The target is a beta-lactamase-inhibitor-like PepSY-like domain-containing protein from Fusobacterium.

Target sequence: MKKLLIISLFIISALSFADNNPYDYVEDKLQLKYVELTDGKNKLDIDDIDVGSFNNKIYVNMEVEAFSGDGGWSKFDKASYDKIATQIADDIRKMTNTSDKIEITLVLEREIGKDMLLHEGEY

Starting minibinder: QKELEKKYEYKPKSFIQLKDKKTGKRELPIYPPYTNNIKEGYKAHEKLVNEAKKNPKYEVIYFLRIKKKPKQ

Here is the predicted structure of the unmutated complex.
């Protein structure tokens, strides 16, 4: 247990060093700009836009919330969603000076019901 | 619009997503136990990541940062 904690603290220190990177600033800017998803008729409130990584690739998880059901996602215009997701990816690429496509998951948090993966795509 | 300036409490935010290596599909976020303590948050995140890495079926995407939160 103690040697696992020591190894773990060393790994966490390395991650903390890397985690003091531009992603905090990126997330703050995204959350200021993107407060809801809308297609003109339907809307979903954006709760969080989180930016993470694996093997130097940027990943995004976007969380929306609803009271119950699918929050109206089945009726949401998917082309409108793809435009918004592309804008988010473009903003990230500009802020991080990268050109890679970005995988974004859309997750629904519900007052009634378990969390639900609504969509995933690369933008 | 005016930039949002808020007084924040200092709390870590963390979770992982498992990505199936064969299908490329990501699963719902998995969160460690909630804590207001930074050291406990890092330890809980590390434990979650290390346990998840034992399953070779998945890539482990981690979201780990120190994030200020608005005061309640």
């Amino acid at each position: 247990m103690k040697k696992l904690l020591i190894i773990s603290l060393f790994i966490i220190s390395a991650l903390s060093f890397a985690d003091n990177n531009p992603y905090d600033y990126v997330e703050d800017k995204l959350q200021l700009k993107y407060v809801e998803l809308t297609d003109g008729k339907n809307k979903l409130d954006i709760d969080d836009i989180d930016v993470g990584s694996f093997n130097n690739k940027i990943y995004v998880n976007m969380e929306v919330e609803a009271f119950s059901g699918d929050g109206g996602w089945s009726k949401f215009d998917k082309a409108s969603y793809d435009k918004i997701a592309t804008q988010i990816a473009d903003d990230i690429r500009k802020m991080t000076n990268t050109s890679d496509k970005i995988e974004i998951t859309l997750v629904l948090e519900r007052e009634i019901g378990k969390d639900m993966l609504l969509h995933e795509g690369e933008y | 619009q005016k930039e949002l300036e808020k007084k924040y409490e200092y709390k870590p935010k963390s979770f992982i997503q498992l990505k199936d290596k064969k299908t490329g599909k990501r699963e719902l976020p998995i969160y460690p136990p909630y804590t207001n303590n930074i050291k406990e948050g890092y330890k809980a995140h590390e434990k979650l990541v290390n346990e998840a890495k034992k399953n070779p079926k998945y890539e482990v995407i981690y979201f780990l940062r120190i994030k200020k939160k608005p005061k309640q």

All structures and binding outcomes described here are computed, not measured.

What happens when the binder takes the swap L64S in its second strand?

Result: The swap is predicted to be tolerated, and the parent sequence, the best design so far, stays unchanged. The leucine has no steady partner and serine only grazes target N21 and D24, suggesting that this side chain contributes little.

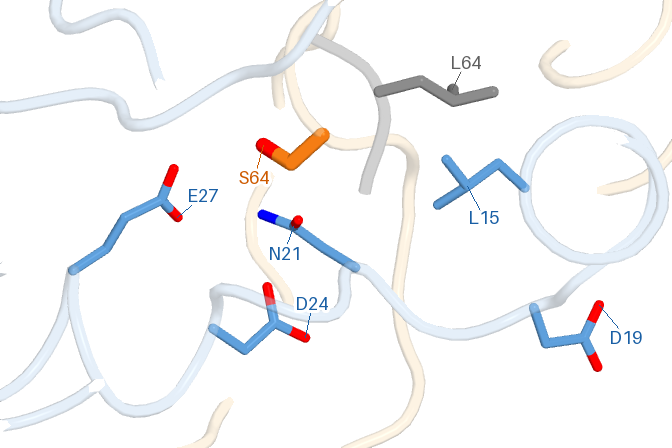
L64S near target N21 and D24, with the old side chain gray, the new one orange and target residues blue. Dashes in these pictures mark polar contacts in a single prediction; the text follows the consensus of the predictions, so the two can differ.

How does K19Y, in the binder's first strand, affect binding?

Result: The predicted loss is large. The lysine forms a salt bridge with target E103, despite lying near the target's positive K57. With tyrosine, the binder cannot be placed reliably, perhaps because that charge pair is gone.

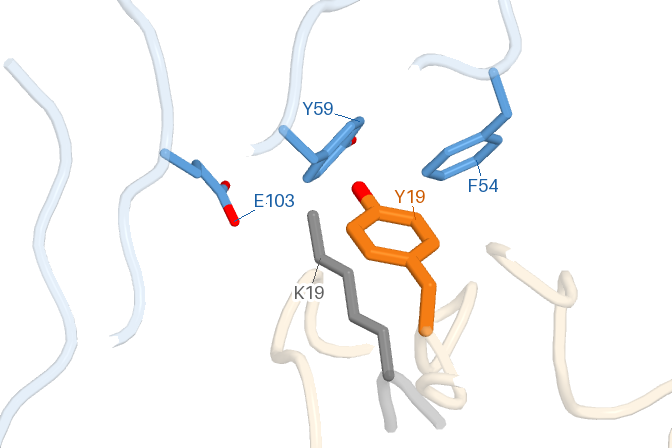
K19Y beside target F54, Y59 and E103.

What does E46Q do in the binder's second helix?

Result: Computed binding is about the same, and the swap is not kept. Glutamate makes no lasting contact, while glutamine merely brushes target A14.

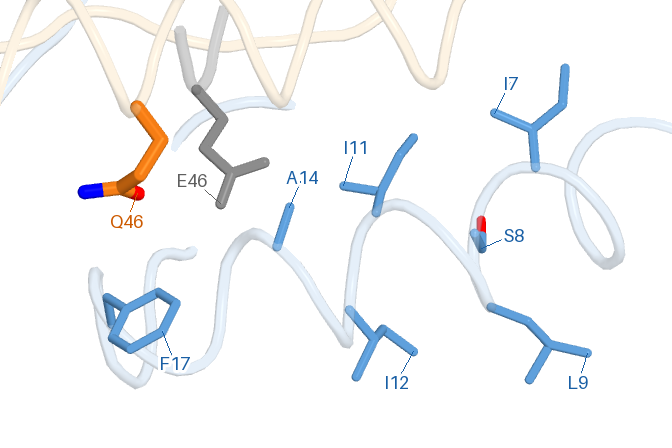
E46Q with target I11, A14 and F17.

What follows from K25L in a binder loop?

Result: Computed binding goes down sharply, leaving no dependable model of the complex. The lysine only skims target E120, so direct contacts do not explain the loss.

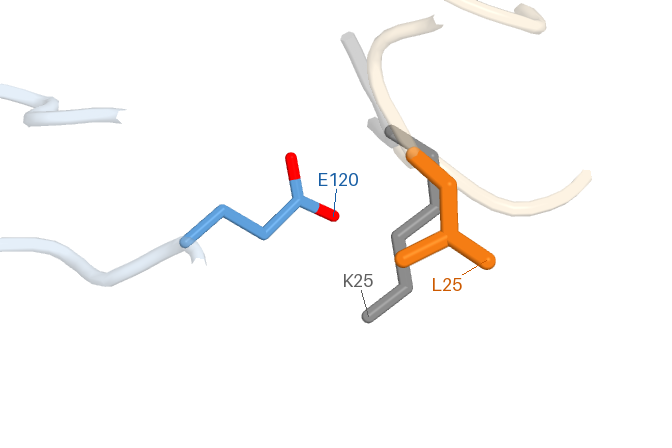
K25L next to target E120.

How does the binder respond to Q17S in its first strand?

Result: It is predicted to bind far more weakly. Glutamine lies against target N61 and hydrogen-bonds to both N61 and T105. The variant has no clear placement, possibly because serine is too short to bridge them.

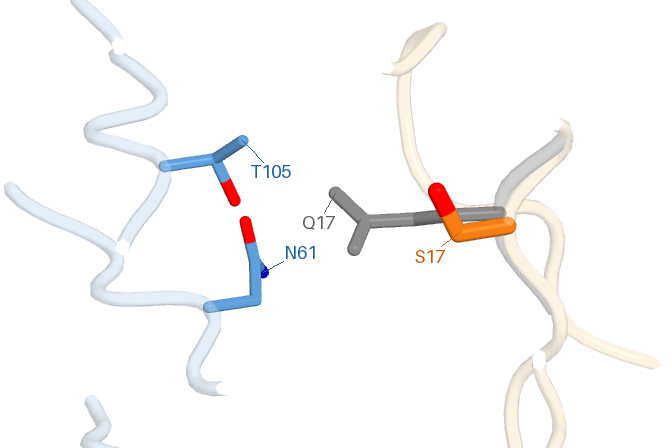
Q17S with target N61 and T105, the variant overlaid on the parent's pose.

What about E59D, which shortens an acidic side chain in the binder's second strand?

Result: The predicted effect is positive, and this variant becomes the parent sequence. Both side chains rest against target F54, but the binder shifts. Its I66 gains a backbone hydrogen bond to target D24, and its K19 no longer sits near target K57, which may ease repulsion.

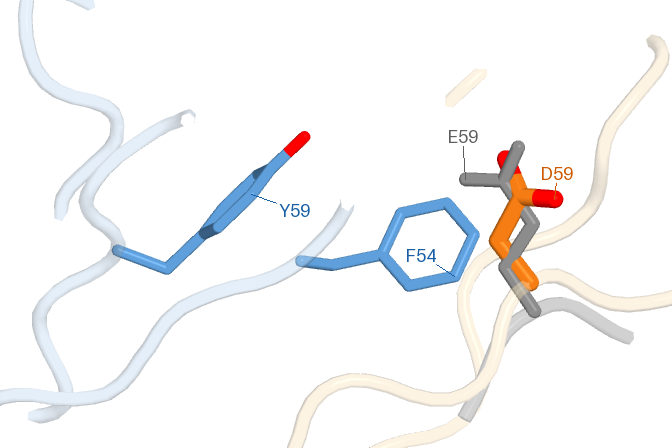
E59D beside target F54 and Y59.

How does the binder fare with G24N and P29S in its loop, E46S in its second helix and D59R in its second strand?

Result: Together they bring a large predicted loss, with no reliable binding arrangement. In the parent, binder D59 leans on target F54, while the other three positions make marginal contact at most. No single swap can be blamed.

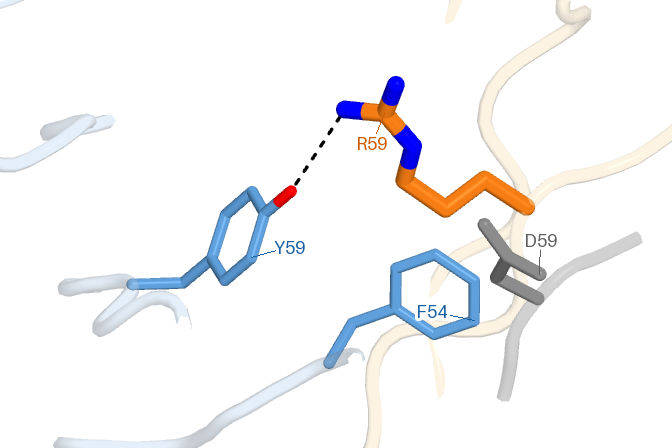
D59R with target F54 and Y59.

What comes of Y62E, trading a ring for an acid in the binder's second strand?

Result: Computed binding goes up, and Y62E joins E59D in the parent sequence. Either residue pairs its backbone with that of target S53, a hydrogen bond that needs no ring. Binder I66 loses its bond to target D24, so the contacts leave the gain unexplained.

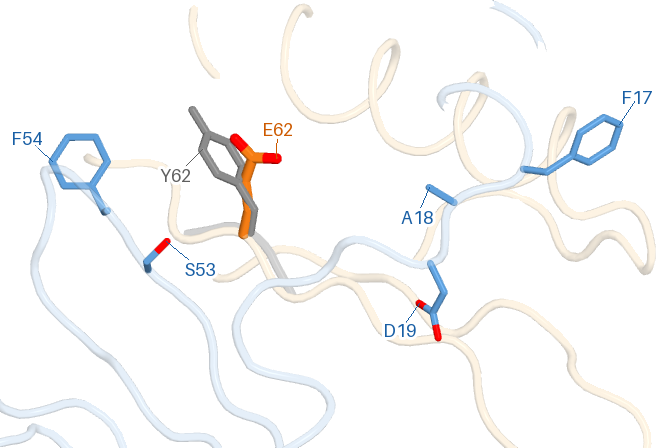
Y62E near target D19, S53 and F54.

What if R26E reverses a charge in the binder's loop?

Result: The predicted effect is strongly negative. Arginine lies across target Y59, E103 and T105 and hydrogen-bonds to the backbones of V60 and E103. The variant finds no convincing fit, plausibly because target E103 and E120 repel glutamate.

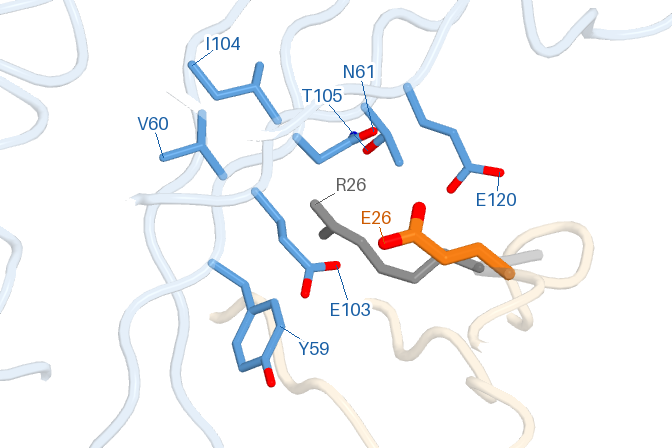
R26E overlaid on the parent's pose, with target Y59, E103, T105 and E120.

How does L28I, in the same loop, compare with the parent?

Result: Predicted binding holds level, and the parent keeps leucine. Isoleucine retains target V107, D115 and L117 but loses M116. Other changes may balance out: binder K67 gains a salt bridge to target D50, for example, while binder E62 loses its backbone bond to target S53.

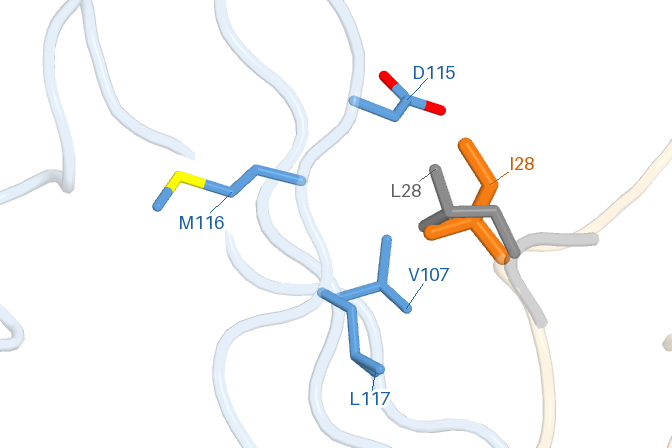
L28I among target V107, D115, M116 and L117.

What happens when the binder combines Q17N, R26F, L64S and K69E?

Result: The variant is predicted to bind more tightly, and all four swaps enter the parent sequence. Asparagine keeps an amide hydrogen-bonded to target N61 and T105. Phenylalanine gives up arginine's bonds to the target backbone but covers target Y59, E103, T105 and E120, a surface that may suit a flat ring.

Binder position 64 keeps a backbone hydrogen bond to target N21, and position 69 has no steady partner either way. Nearby, binder P29 replaces L28 against target V107, and binder I61 gains contact with target F54. The credit cannot be assigned to one swap.

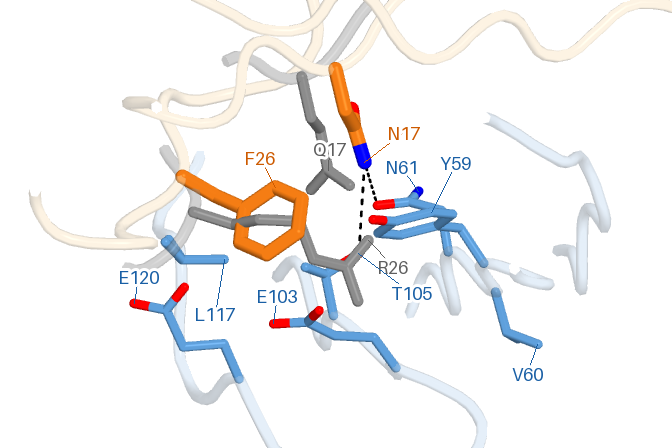
R26F and Q17N with target Y59, N61, E103, T105 and E120.

What is the effect of R65M in the binder's second strand?

Result: It is predicted to be very damaging. In this parent, arginine forms salt bridges with target D48 and D50, whereas neutral methionine only grazes target D19. The binder shifts and its K13 loses a salt bridge to target E63, suggesting that the arginine helps anchor it.

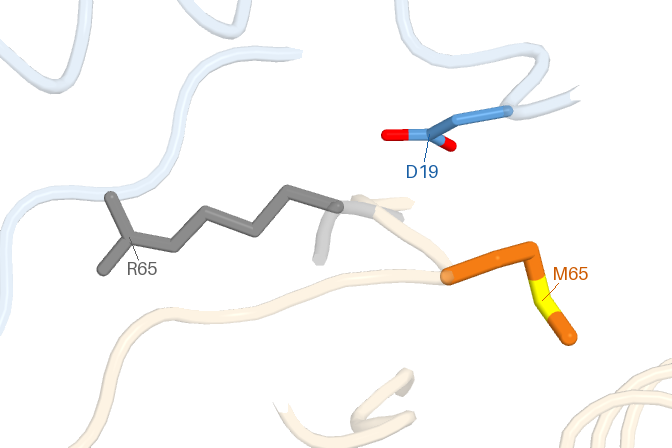
R65M near target D19, with the old binder overlaid on the new pose.

How does F63L, on the same strand, play out?

Result: Computed binding falls steeply. Phenylalanine spans two target strands, covering D50, V51 and G52 on one and Y59, V60 and N61 on the other. Leucine retains only V51, G52 and Y59, the binder moves, and its N17 loses the bond to target N61. Glycine has no side chain, so target G52 probably leaves a space that a ring fills better.

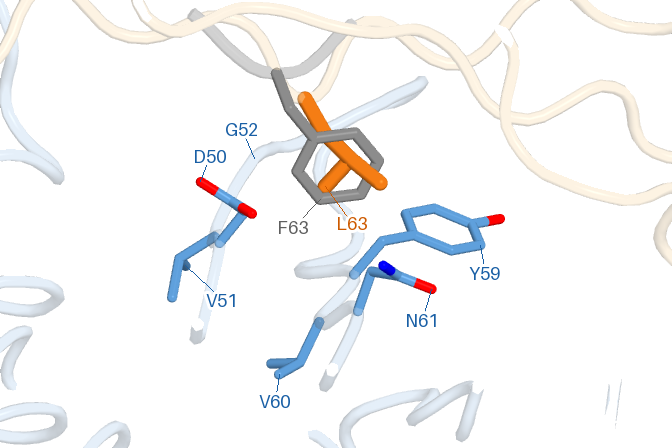
F63L over target D50, V51, G52, Y59, V60 and N61.

What do the binder swaps F15Y, L28K, F63Y and S64N do together?

Result: They produce a large predicted loss. Both tyrosines preserve the earlier packing, and binder Y15 adds hydrogen bonds to target D50 and N61. However, lysine gives up most of leucine's contact with target D115, M116 and L117. Binder position 64 loses its bond to target N21, as does binder N17 to target N61. Weaker loop packing may contribute, but no swap is tested alone.

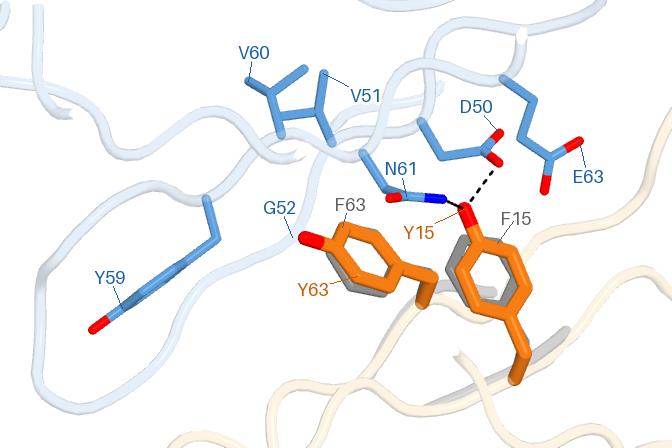
F63Y and F15Y with target D50, G52, Y59 and N61.

What changes with K13R in the binder's first strand?

Result: Computed binding scarcely moves, so lysine stays. Both residues form salt bridges with target D48, D50 and E63, and arginine also lies against D48. Positive charge seems to matter more here than shape.

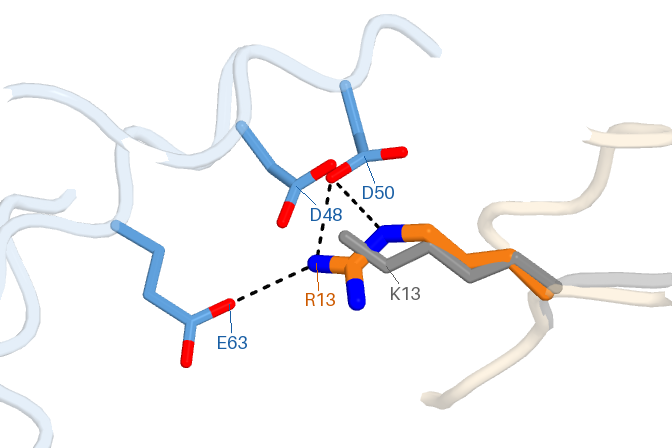
K13R facing target D48, D50 and E63.

Where does P29Y, in the binder's loop, lead?

Result: The variant is predicted to bind much more weakly. Proline rests on target V107, while tyrosine also reaches N61 and D115. Those added contacts do not explain the loss, though proline's rigidity may help shape the loop.

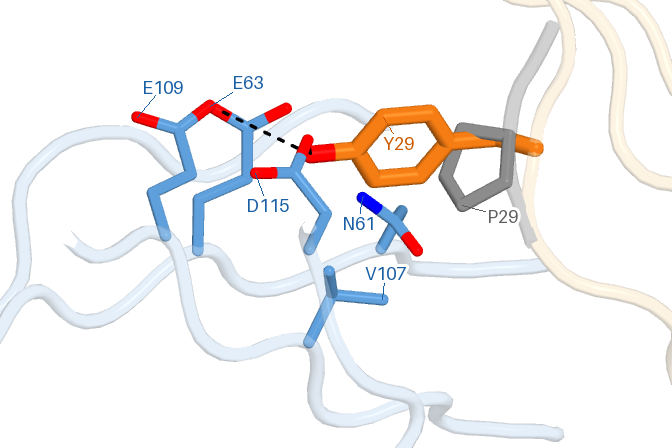
P29Y beside target N61, V107 and D115.

What about E62D, another shortening of an acid in the binder's second strand?

Result: The predicted effect is strongly negative. Neither side chain does more than brush target G52 and S53, yet the binder shifts, and its R65 and K67 lose their salt bridges to target D48. Aspartate generally suits strands less well than glutamate or tyrosine, so the cause may be structural.

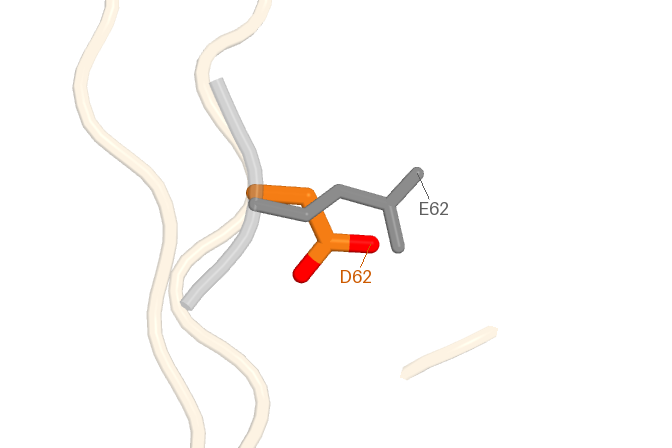
E62D, with no target residue close enough to draw.

How does a larger side chain, I61F, fare on that strand?

Result: Computed binding drops markedly. Isoleucine nestles against target F54 and Y59, but with phenylalanine the binder's placement becomes uncertain. The ring may be too bulky for this spot.

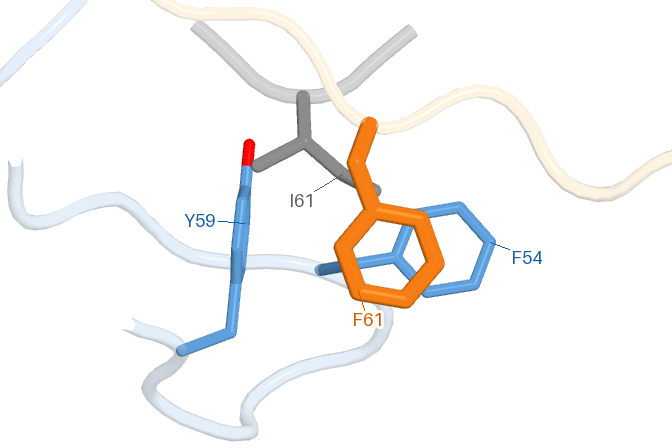
I61F with target F54 and Y59.

And how does a smaller one, I61A, fare?

Result: This too is a large predicted loss, again without a trustworthy complex. Alanine probably cannot reach target F54 and Y59 as isoleucine does. Together, the two variants suggest a preference for a medium-sized, branched side chain.

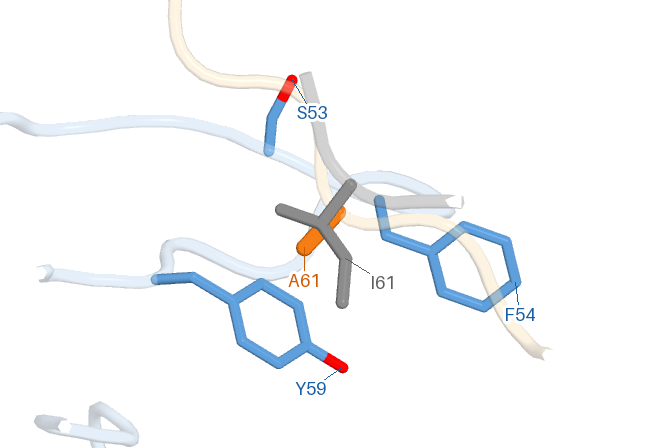
I61A with target S53, F54 and Y59.

The best design overall carries Q17N, R26F, E59D, Y62E, L64S and K69E. It has a confidently modelled interface and is predicted to bind far more tightly than the starting minibinder.

Final sequence: QKELEKKYEYKPKSFINLKDKKTGKFELPIYPPYTNNIKEGYKAHEKLVNEAKKNPKYDVIEFSRIKKEPKQ

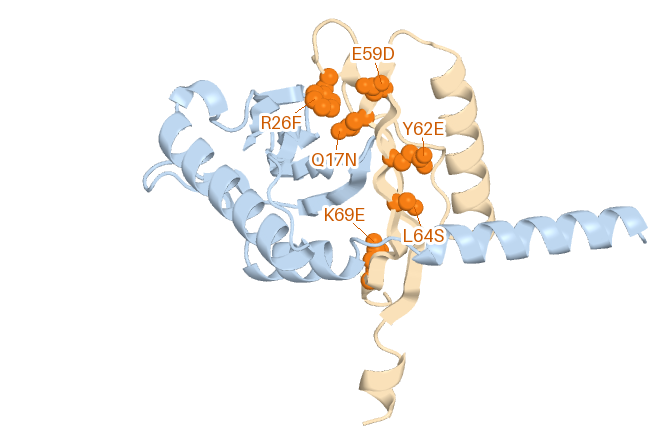
The final complex, with the target pale blue, the binder pale orange and side chains that differ from the start as orange spheres.

The predictions favor a binder that covers the target's strands with well-fitted nonpolar side chains. That means a ring at binder position 63 over target G52, isoleucine at 61 against target F54 and Y59, and leucine or isoleucine at 28 near target L117. Binder F15, F26 and P29 extend this packing.

Around it, they favor positive residues at binder positions 13, 65 and 67 facing the acidic patch around target D48, lysine at 19 paired with target E103, and an amide at 17 bridging target N61 and T105. Aspartate at binder 59, glutamate at 62 and lysine at 25 are also preferred, for less evident reasons.

In the binder, the predictions argue against removing the positive charge at 19, 25 or 65, placing an acid at 26, and shrinking 17 to serine, 62 to aspartate or 63 to leucine. Tyrosine at 29 and a much larger or smaller side chain at 61 are likewise expected to weaken binding.